# Computed sequence changes in an antibody against a bacterial DUF1684 domain-containing protein

The target was a DUF1684 domain-containing protein from Bacteria. The site faced by the antibody was built almost entirely of loops, and it posed a mixed chemical problem. Arginines brought positive charge, aspartates brought negative charge, and between them lay a flexible, glycine-rich stretch and small greasy patches. A binder had to match both charges while fitting closely against backbone that offers few side chains to hold.

Structures and outcomes alike were computed, not measured; the effects on binding described here are plausible, but they remain predictions.

Target sequence: MTLSLLDWRRRVHTLYATARAADDPEAGWAGWRSGRDELFARHPDSPLSAAGRASFTGLPVAPYDPDLRFRTRVEDAEPQRLELPTADDGVVPMDRIGTVALGDLGRLDVWWLGGYGGGVFLPLRDGSAGRTTYGGGRYLLDTIKGADLGSDDGHLVVDLNFAYHPSCTYDPRWSCPLPQAGNRLDAVVAAGEQLPAGGSWY

The starting antibody had a heavy and a light variable domain, each numbered sequentially from its first residue.

Starting antibody, heavy then light: VH: EVQLVESGGGLIQPGGSLRLSCAASGFTSKNDLMSWVRQAPGKGLEWVSVINSGGYANYADSVKGRFTISRDNSKNTLYLQMSSLRAEDTAVYYCARDISRDKVYWGQGTMVTVSS VL: DIQMTQSPFTLSASVGDRVTITCRASQSIGVEINWYQQKPGKAPKLLIYANDNLASGVPSRFSGSESGTDFTLTISSLQPEDFATYYCQQLKDGQPTFGQGTKVEIK

This is the structural model for those sequences.
Amino acid sequence: MTLSLLDWRRRVHTLYATARAADDPEAGWAGWRSGRDELFARHPDSPLSAAGRASFTGLPVAPYDPDLRFRTRVEDAEPQRLELPTADDGVVPMDRIGTVALGDLGRLDVWWLGGYGGGVFLPLRDGSAGRTTYGGGRYLLDTIKGADLGSDDGHLVVDLNFAYHPSCTYDPRWSCPLPQAGNRLDAVVAAGEQLPAGGSWY
Amino acid sequence: EVQLVESGGGLIQPGGSLRLSCAASGFTSKNDLMSWVRQAPGKGLEWVSVINSGGYANYADSVKGRFTISRDNSKNTLYLQMSSLRAEDTAVYYCARDISRDKVYWGQGTMVTVSS
Amino acid sequence: DIQMTQSPFTLSASVGDRVTITCRASQSIGVEINWYQQKPGKAPKLLIYANDNLASGVPSRFSGSESGTDFTLTISSLQPEDFATYYCQQLKDGQPTFGQGTKVEIK
Repeated sequence: MTLSLLDWRRRVHTLYATARAADDPEAGWAGWRSGRDELFARHPDSPLSAAGRASFTGLPVAPYDPDLRFRTRVEDAEPQRLELPTADDGVVPMDRIGTVALGDLGRLDVWWLGGYGGGVFLPLRDGSAGRTTYGGGRYLLDTIKGADLGSDDGHLVVDLNFAYHPSCTYDPRWSCPLPQAGNRLDAVVAAGEQLPAGGSWY
Repeated sequence: EVQLVESGGGLIQPGGSLRLSCAASGFTSKNDLMSWVRQAPGKGLEWVSVINSGGYANYADSVKGRFTISRDNSKNTLYLQMSSLRAEDTAVYYCARDISRDKVYWGQGTMVTVSS
Repeated sequence: DIQMTQSPFTLSASVGDRVTITCRASQSIGVEINWYQQKPGKAPKLLIYANDNLASGVPSRFSGSESGTDFTLTISSLQPEDFATYYCQQLKDGQPTFGQGTKVEIK
């Protein structure tokens, strides 16, 4: 592991910390969007392939919709423990710690990943999957890797405008587990990162 | 109840342009996908294009660069601007609307014939 | 590109028969399949989404399953209204392509 990955992780944490600190959530989102474009374009640990970098003009992200930002209580759910395969031939325990309600869109399970000192993981596969977004779904939160929109008094900020694609979207060498049934929404979520023109980065 | 009505089809010469419309009614969700799917006479279904409520769009390779999907959310109307038309674009063009994965609404289609 | 090879192209069956239609994806992993029914002169109707989930209002005699790159639509007991053409559609990377179709005809 090189120190460039440490720098990548630090920059991602900074993007989300800045977004959390912004008085206007849309302004925080705009900064996040710009910062991600810069990281993907220039950072040595960018997940884009050589072909993807050559054609890169920015990540396609839908316009901000304030109705898709939720501050919602993590409600009790039947405990469930799974093992999440990692790219390193290892596994990480993944424990369901509750659910969040997203209004008329439905509910999502909230997971705790225990293998890295712990953190919240909140994947999503919605009705846009395989059409305008990656068929394997998107991530809303992955706090171990810096994707953290904040929490307070048992409430979690879940802002669908920050939905982003997992690494395997950009490079077929990466393996991405599919979201569990409790992280599937039948509703279309139009916000967040979209596939590029042509449907593929590679 | 969602209803979709396509219009704007007709006979056009190769190289010509045509604009299809799809008027939607009964829809109240802000989060949807709208699509064009075509079917050549006696042939199967072919996906053409999709657009989300935020205006992000994607296209089949066979039409990329020639067709433009757009929508006017204030009028609940979907459009397909077609240019550089070819004989192989001859088809019934269906409008489809996906408000959720378990529900897809379809129009009855409009016929486009590209012939000299 | 993911290619969907649908078989058979035509199937003759009687009311009450069990009918099986297969789509094979050219690549494995991460592919979800929708199944559509289309009657002559009509728009398609969604039957199955995400491999094995019934769409709203679809009778339980329809079912979907998957094994590796093979995806199957089954009609457990064919009814007169089920004579139609059936299409699979793959949903992976923003190119939701259809199979060629299977026409189910009365024997």

On the target, the positive charges were Arg33, Arg125 and Arg131, and the negative ones included Asp65, Asp67 and Asp186. The glycine-rich stretch ran from Gly127 to Gly130, and the greasy patches lay around Val188 and Leu195. In the starting model, heavy Lys30 paired with target Asp67, heavy Asp98 with target Arg131, and light Glu32 with target Arg125. Heavy Leu33 and Val50 supplied nonpolar contact, and several backbone hydrogen bonds tied the third loops of both chains to the target. Each variant below was compared with the parent, meaning the best design so far.

## 1. Light Gly30Phe

With light Gly30Phe, binding was predicted to stay about where it was, so the parent was kept. Residue 30 lies in the first light-chain loop, where glycine made no steady contact with the target. Phenylalanine reached target Pro177 and Leu178, while heavy Leu33 lost its contact with target Ser128. The new nonpolar contact may simply have been offset by the one lost elsewhere.

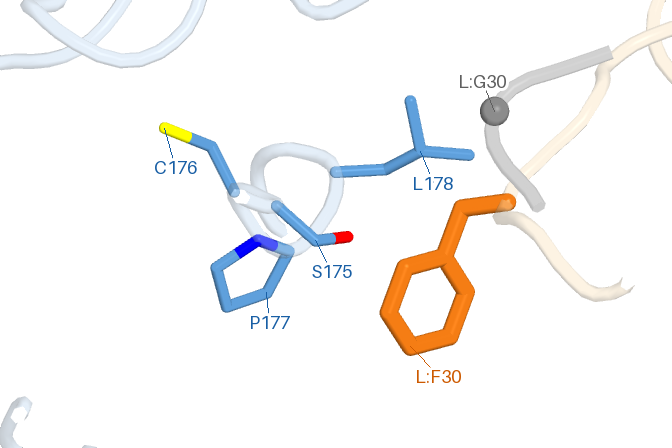
Light Gly30Phe with target residues Ser175, Cys176, Pro177 and Leu178; the old side chain is gray, the new one orange and the target's residues blue. The close-ups each come from a single predicted structure, whose polar contacts are dashed; the text follows the consensus of the predictions, so the two can differ.

## 2. Heavy Leu33Phe

The short version for heavy Leu33Phe: likely worse binding, and the parent stood. Leu33, in the first heavy-chain loop, nestled against target Ser128, Arg131, Thr132 and Val188. Phenylalanine kept all four contacts and added Gly127. Elsewhere, however, heavy Val50 lost its contact with target Thr132, and light Lys92 lost its backbone hydrogen bond with target Gly135. The larger ring may have been too bulky for a spot that leucine already filled.

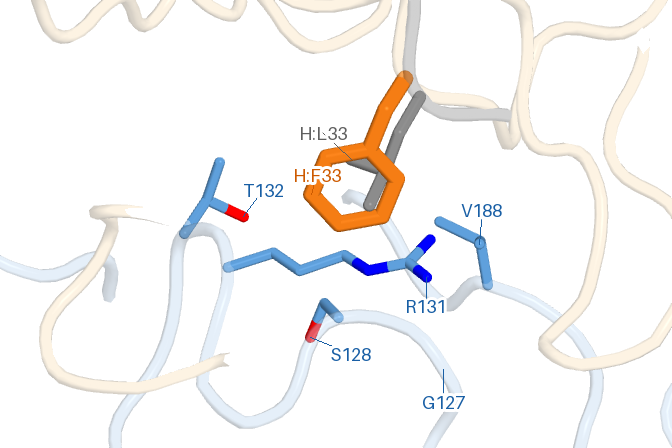
Heavy Leu33Phe with target residues Gly127, Ser128, Arg131, Thr132 and Val188.

## 3. Light Asp93Lys

Binding of the antibody after light Asp93Lys was predicted to be far worse than that of the parent, which was retained. Asp93, in the third light-chain loop, had only marginal contact with target Gly130, Leu195 and Gly199. With lysine the whole modelled pose shifted, leaving the new side chain only lightly in contact with target Pro172 and Tyr202. The hydrogen bonds from heavy Asn31 to the backbone of target Ala190, and between the backbones of light Gly94 and target Gly130, were lost. A likely reason is that a positive charge suited this arginine-bearing surface poorly.

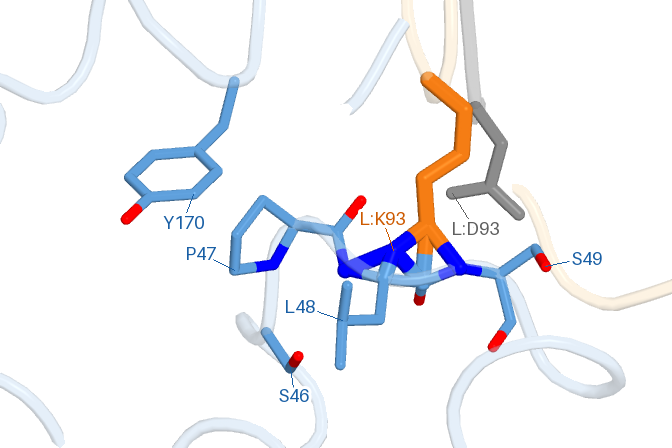
Light Asp93Lys, with the old binder laid onto the new pose, and target residues Ser46, Pro47, Leu48, Ser49 and Tyr170.

## 4. Heavy Asp102Tyr

Note on heavy Asp102Tyr: binding was predicted to stay put, and the change was not carried forward. Asp102, in the third heavy-chain loop, sat close to target Asp186, an unfavorable pairing of like charges. Tyrosine removed that clash and lay against Asp186 instead, and heavy Arg101 gained a hydrogen bond to the backbone of target Leu185. Against this, heavy Asn31 lost its bond to the backbone of target Ala190, and heavy Leu33 its contact with target Ser128. The gains and losses may roughly have cancelled.

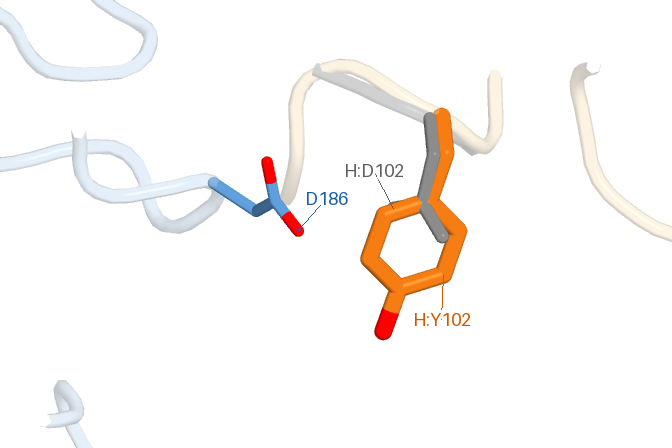
Heavy Asp102Tyr with target residue Asp186.

## 5. Heavy Asp102His

For the antibody in complex with the target, heavy Asp102His was predicted to be an affinity-neutral change, and the parent again stayed as it was. Histidine, like tyrosine at this position, ended the like-charge approach to target Asp186 and rested against that residue. Heavy Arg101 also no longer sat close to target Arg125, but the hydrogen bond from heavy Asn31 to the backbone of target Ala190 disappeared. Relief of charge repulsion here seemed to be worth little by itself.

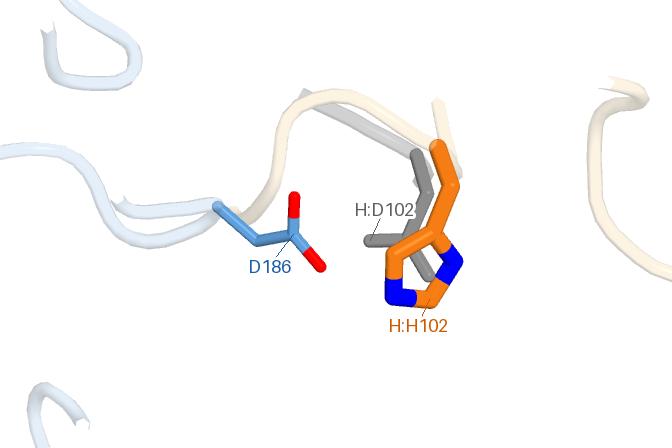
Heavy Asp102His with target residue Asp186.

## 6. Light Gly94Glu

With light Gly94Glu, binding was predicted to fall sharply, and the change was dropped. Gly94, in the third light-chain loop, met target Gly130 through a hydrogen bond between backbones. Glutamate lost that bond, the modelled pose moved, and the new side chain had only slight contact with target Ser49. The backbone hydrogen bond between light Lys92 and target Gly135 went too. Probably there was no room for a side chain where the two backbones had met so closely.

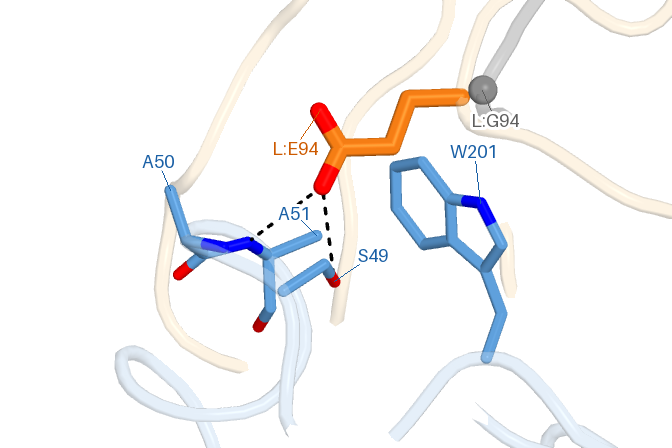
Light Gly94Glu, with the old binder laid onto the new pose, and target residues Ser49, Ala50, Ala51 and Trp201.

## 7. Heavy Asp98Thr

The short version for heavy Asp98Thr: likely better binding, and this variant became the new parent. Asp98, in the third heavy-chain loop, had formed a salt bridge with target Arg131. Threonine gave up the charge but kept a hydrogen bond to the same arginine and added direct packing against it. Its mix of polar and nonpolar groups may have suited the long arginine side chain, although the contacts alone do not show why this should outweigh a salt bridge.

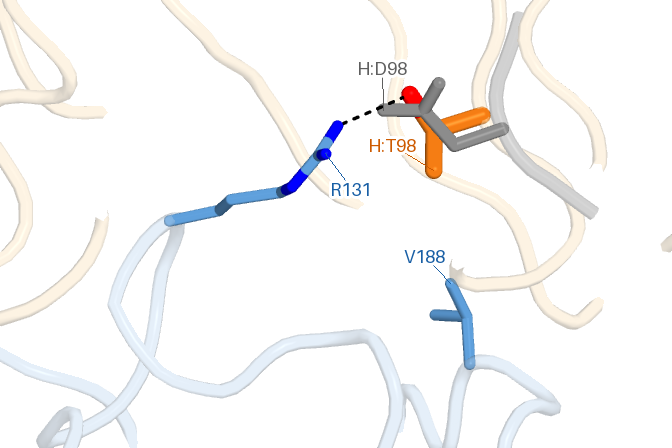
Heavy Asp98Thr with target residues Arg131 and Val188.

## 8. Heavy Asn52Lys

Binding of the antibody after heavy Asn52Lys was predicted to be far worse than that of the new parent, which was kept. Asn52, in the second heavy-chain loop, made hydrogen bonds to target Gln194 and to the backbone of target Ala190. With lysine, the model gave no reliable bound arrangement, so no replacement contacts can be described. A longer, charged side chain was probably a poor substitute for a compact, neutral one that bonded to two neighbors.

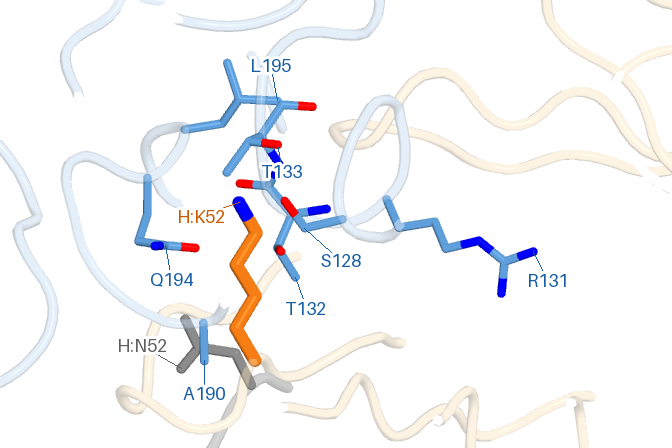
Heavy Asn52Lys, laid onto the earlier design's pose, with target residues Ser128, Arg131, Thr132, Thr133, Ala190, Gln194 and Leu195.

## 9. Heavy Val50Pro

Note on heavy Val50Pro: binding was predicted to go down by a large margin, and the parent did not change. Val50, at the start of the second heavy-chain loop, rested against target Thr132. Proline touched both Thr132 and Arg131, and new hydrogen bonds appeared from heavy Asn58 to the backbone of target Gly199 and from light Lys92 to target Ser175. The contacts therefore do not explain the drop. Proline's rigid ring may have strained the antibody's own backbone.

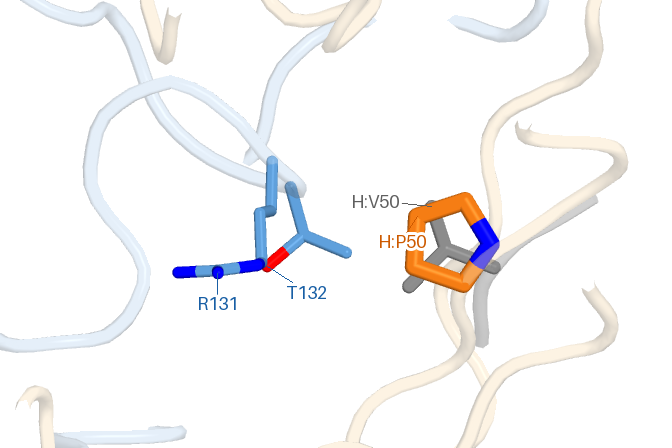
Heavy Val50Pro with target residues Arg131 and Thr132.

## 10. Light Pro96Arg

For the antibody in complex with the target, light Pro96Arg was predicted to be a strongly affinity-reducing change, and it was set aside. Pro96, in the third light-chain loop, only grazed target Gly130. With arginine there, the model again gave no dependable bound arrangement. Target Arg131 lies next to Gly130, so repulsion between positive charges is a reasonable suspicion.

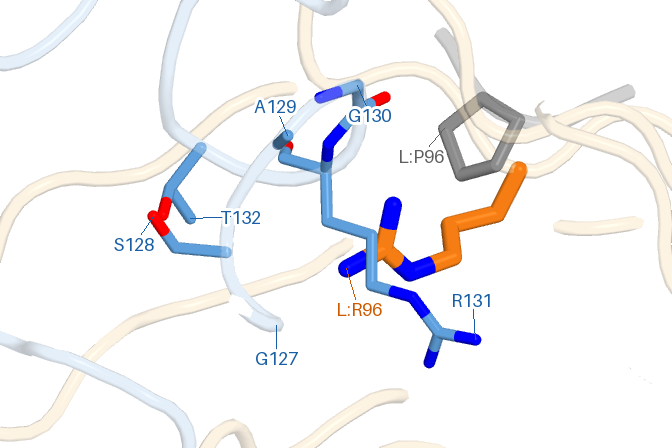
Light Pro96Arg, laid onto the earlier design's pose, with target residues Gly127, Ser128, Ala129, Gly130, Arg131 and Thr132.

## 11. Light Leu91Gln

With light Leu91Gln, binding was predicted to hold level, and the parent was left unchanged. Leu91, in the third light-chain loop, lay against target Gly130 and Arg131. Glutamine kept the Arg131 contact, and its side chain bonded to the backbone of target Ala129 while its own backbone bonded to target Arg125. Heavy Ser35 and light Tyr49 gained hydrogen bonds to target Arg131 and Asp186, respectively. In exchange, heavy Asn58 lost its bond to the backbone of target Gly198, and light Lys92 its backbone bond with target Gly135. Polar gains apparently did no more than offset what was lost.

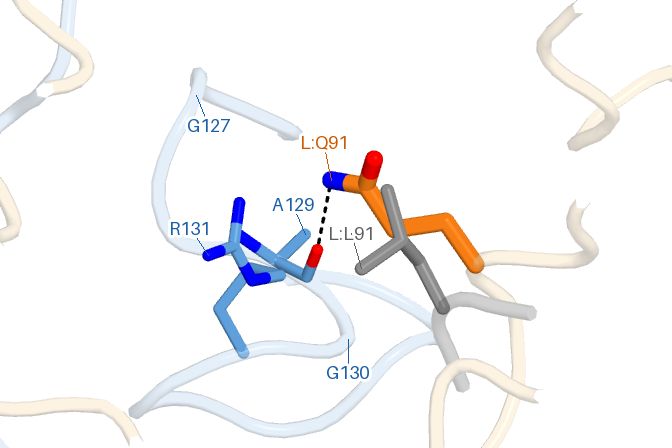
Light Leu91Gln with target residues Gly127, Ala129, Gly130 and Arg131.

## 12. Light Asp93Ser

The short version for light Asp93Ser: likely no change, so the parent continued. Serine, like the aspartate before it, had only glancing contact with the target, now near Gly130, Arg131 and Leu195. Removing the negative charge at this position appeared to cost little, in contrast to the predicted harm from placing a positive one there.

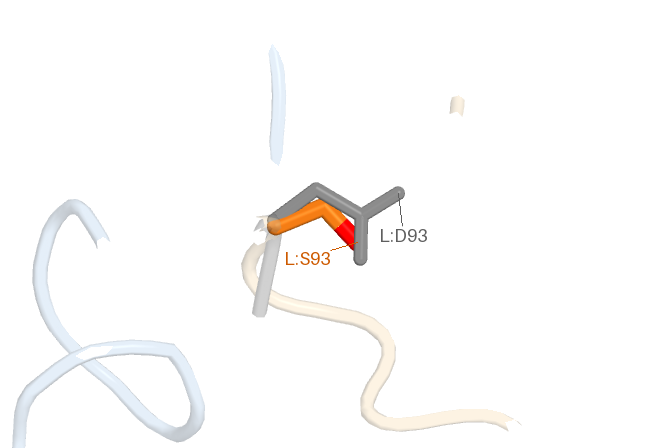
Light Asp93Ser, with no target residue close enough to be drawn.

## 13. Light Pro96Glu

Binding of the antibody after light Pro96Glu was predicted to be better than that of the parent, and this variant took its place. Where proline had only brushed target Gly130, glutamate formed a salt bridge with target Arg131 and packed against it. Heavy Ser35 gained a hydrogen bond to the same arginine. Heavy Asn58 moved its bond from the backbone of target Gly198 to that of Gly199, and light Lys92 lost its backbone bond with target Gly135. Opposite charge is the likely source of the gain, consistent with the predicted failure of arginine here.

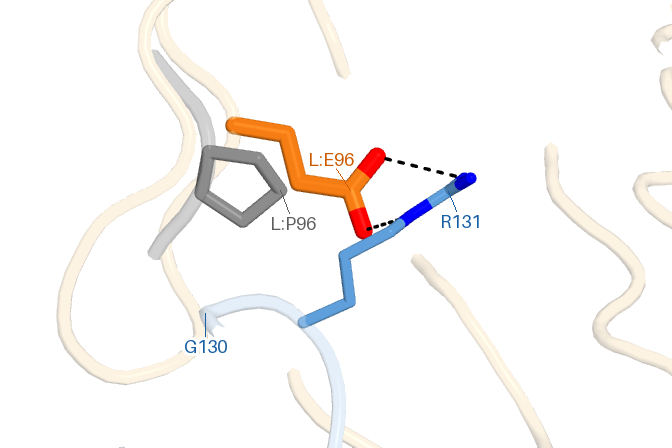
Light Pro96Glu with target residues Gly130 and Arg131.

## 14. Light Val31Tyr

Note on light Val31Tyr: binding was predicted to stay put, and the change was not adopted. Val31, in the first light-chain loop, came only marginally near target Arg125. Tyrosine formed a hydrogen bond to target Tyr134 and lay against Gly135 and Leu178. These contacts looked favorable, yet they brought no predicted gain, and nothing in the model clearly shows what offset them.

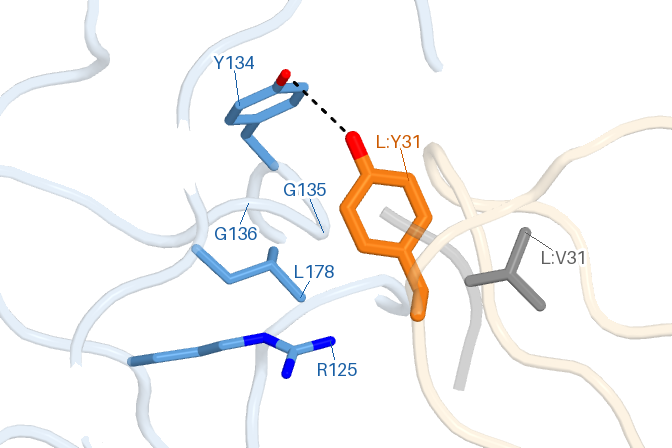
Light Val31Tyr with target residues Arg125, Tyr134, Gly135, Gly136 and Leu178.

## 15. Heavy Asn58Tyr

For the antibody in complex with the target, heavy Asn58Tyr was predicted to be an affinity-enhancing change, and it was carried forward. Asn58, in the second heavy-chain loop, had bonded to the backbone of target Arg131 and Gly199. Tyrosine instead bonded to the backbone of target Leu195 and packed against Leu195 and Thr132. Nearby, heavy Tyr56 gained a hydrogen bond to target Arg33, while light Glu96 lost its packing against target Arg131 but kept the salt bridge. The aromatic ring probably helped by adding nonpolar contact while its hydroxyl preserved a polar one.

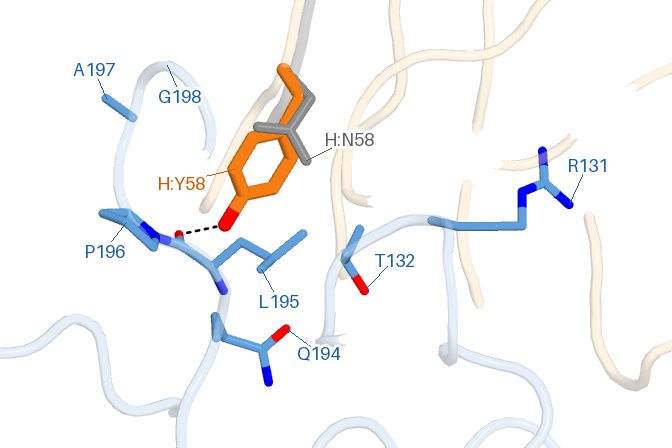
Heavy Asn58Tyr with target residues Arg131, Thr132, Gln194, Leu195, Pro196, Ala197 and Gly198.

## 16. Heavy Tyr56Phe

With heavy Tyr56Phe, binding was predicted to remain level, and the parent was retained. Tyr56, also in the second heavy-chain loop, bonded to target Arg33 and to the backbone of Val61 while packing against Pro60, Val61 and Gln194. Phenylalanine gave up both hydrogen bonds, kept the packing and extended it to Ala62. The ring therefore seemed to matter more than the hydroxyl.

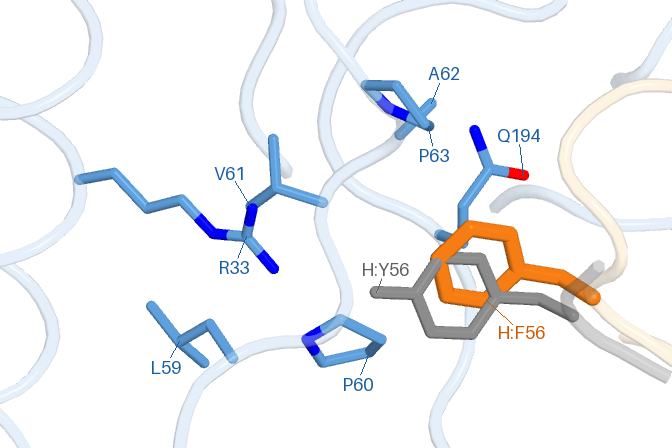
Heavy Tyr56Phe with target residues Arg33, Leu59, Pro60, Val61, Ala62, Pro63 and Gln194.

## The final design and what the target wants

The best design combined heavy Asp98Thr, light Pro96Glu and heavy Asn58Tyr. It was predicted to bind far better than the starting antibody, and its modelled interface was well defined. Whether it binds in reality is unknown.

Final antibody, heavy then light: VH: EVQLVESGGGLIQPGGSLRLSCAASGFTSKNDLMSWVRQAPGKGLEWVSVINSGGYAYYADSVKGRFTISRDNSKNTLYLQMSSLRAEDTAVYYCARTISRDKVYWGQGTMVTVSS VL: DIQMTQSPFTLSASVGDRVTITCRASQSIGVEINWYQQKPGKAPKLLIYANDNLASGVPSRFSGSESGTDFTLTISSLQPEDFATYYCQQLKDGQETFGQGTKVEIK

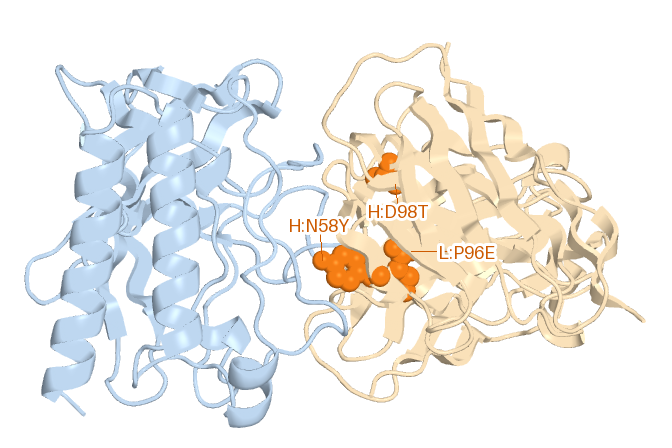
The whole final complex, with the target pale blue, the binder pale orange and the side chains that differ from the start as orange spheres.

The predictions favor a binder that surrounds target Arg131 with complementary groups. Light position 96 should carry an acid, and arginine should be avoided there. Heavy position 98 favored a small side chain with both polar and nonpolar character over aspartate.

In the second heavy-chain loop, the predictions favor tyrosine at position 58, against Thr132 and Leu195, and an aromatic ring at position 56, with or without its hydroxyl. Position 52 favored neutral asparagine over lysine, and position 50 favored valine over proline. At heavy position 33, leucine appeared to fit better than the larger phenylalanine.

In the third light-chain loop, glycine at position 94 is best left alone, given the predicted cost of glutamate. Position 93 tolerated aspartate or serine but not lysine, and position 91 accepted leucine or glutamine. Heavy position 102 was similarly permissive, as were light positions 30 and 31, where added aromatic contact brought no predicted benefit.

Heavy Lys30, facing target Asp65 and Asp67, and light Glu32, facing target Arg125, remained in place throughout. Their charges match the target, but neither was varied, so their importance is inferred. Overall, the predictions favor opposite charge near Arg131, aromatic contact near Leu195, and caution wherever backbones meet closely.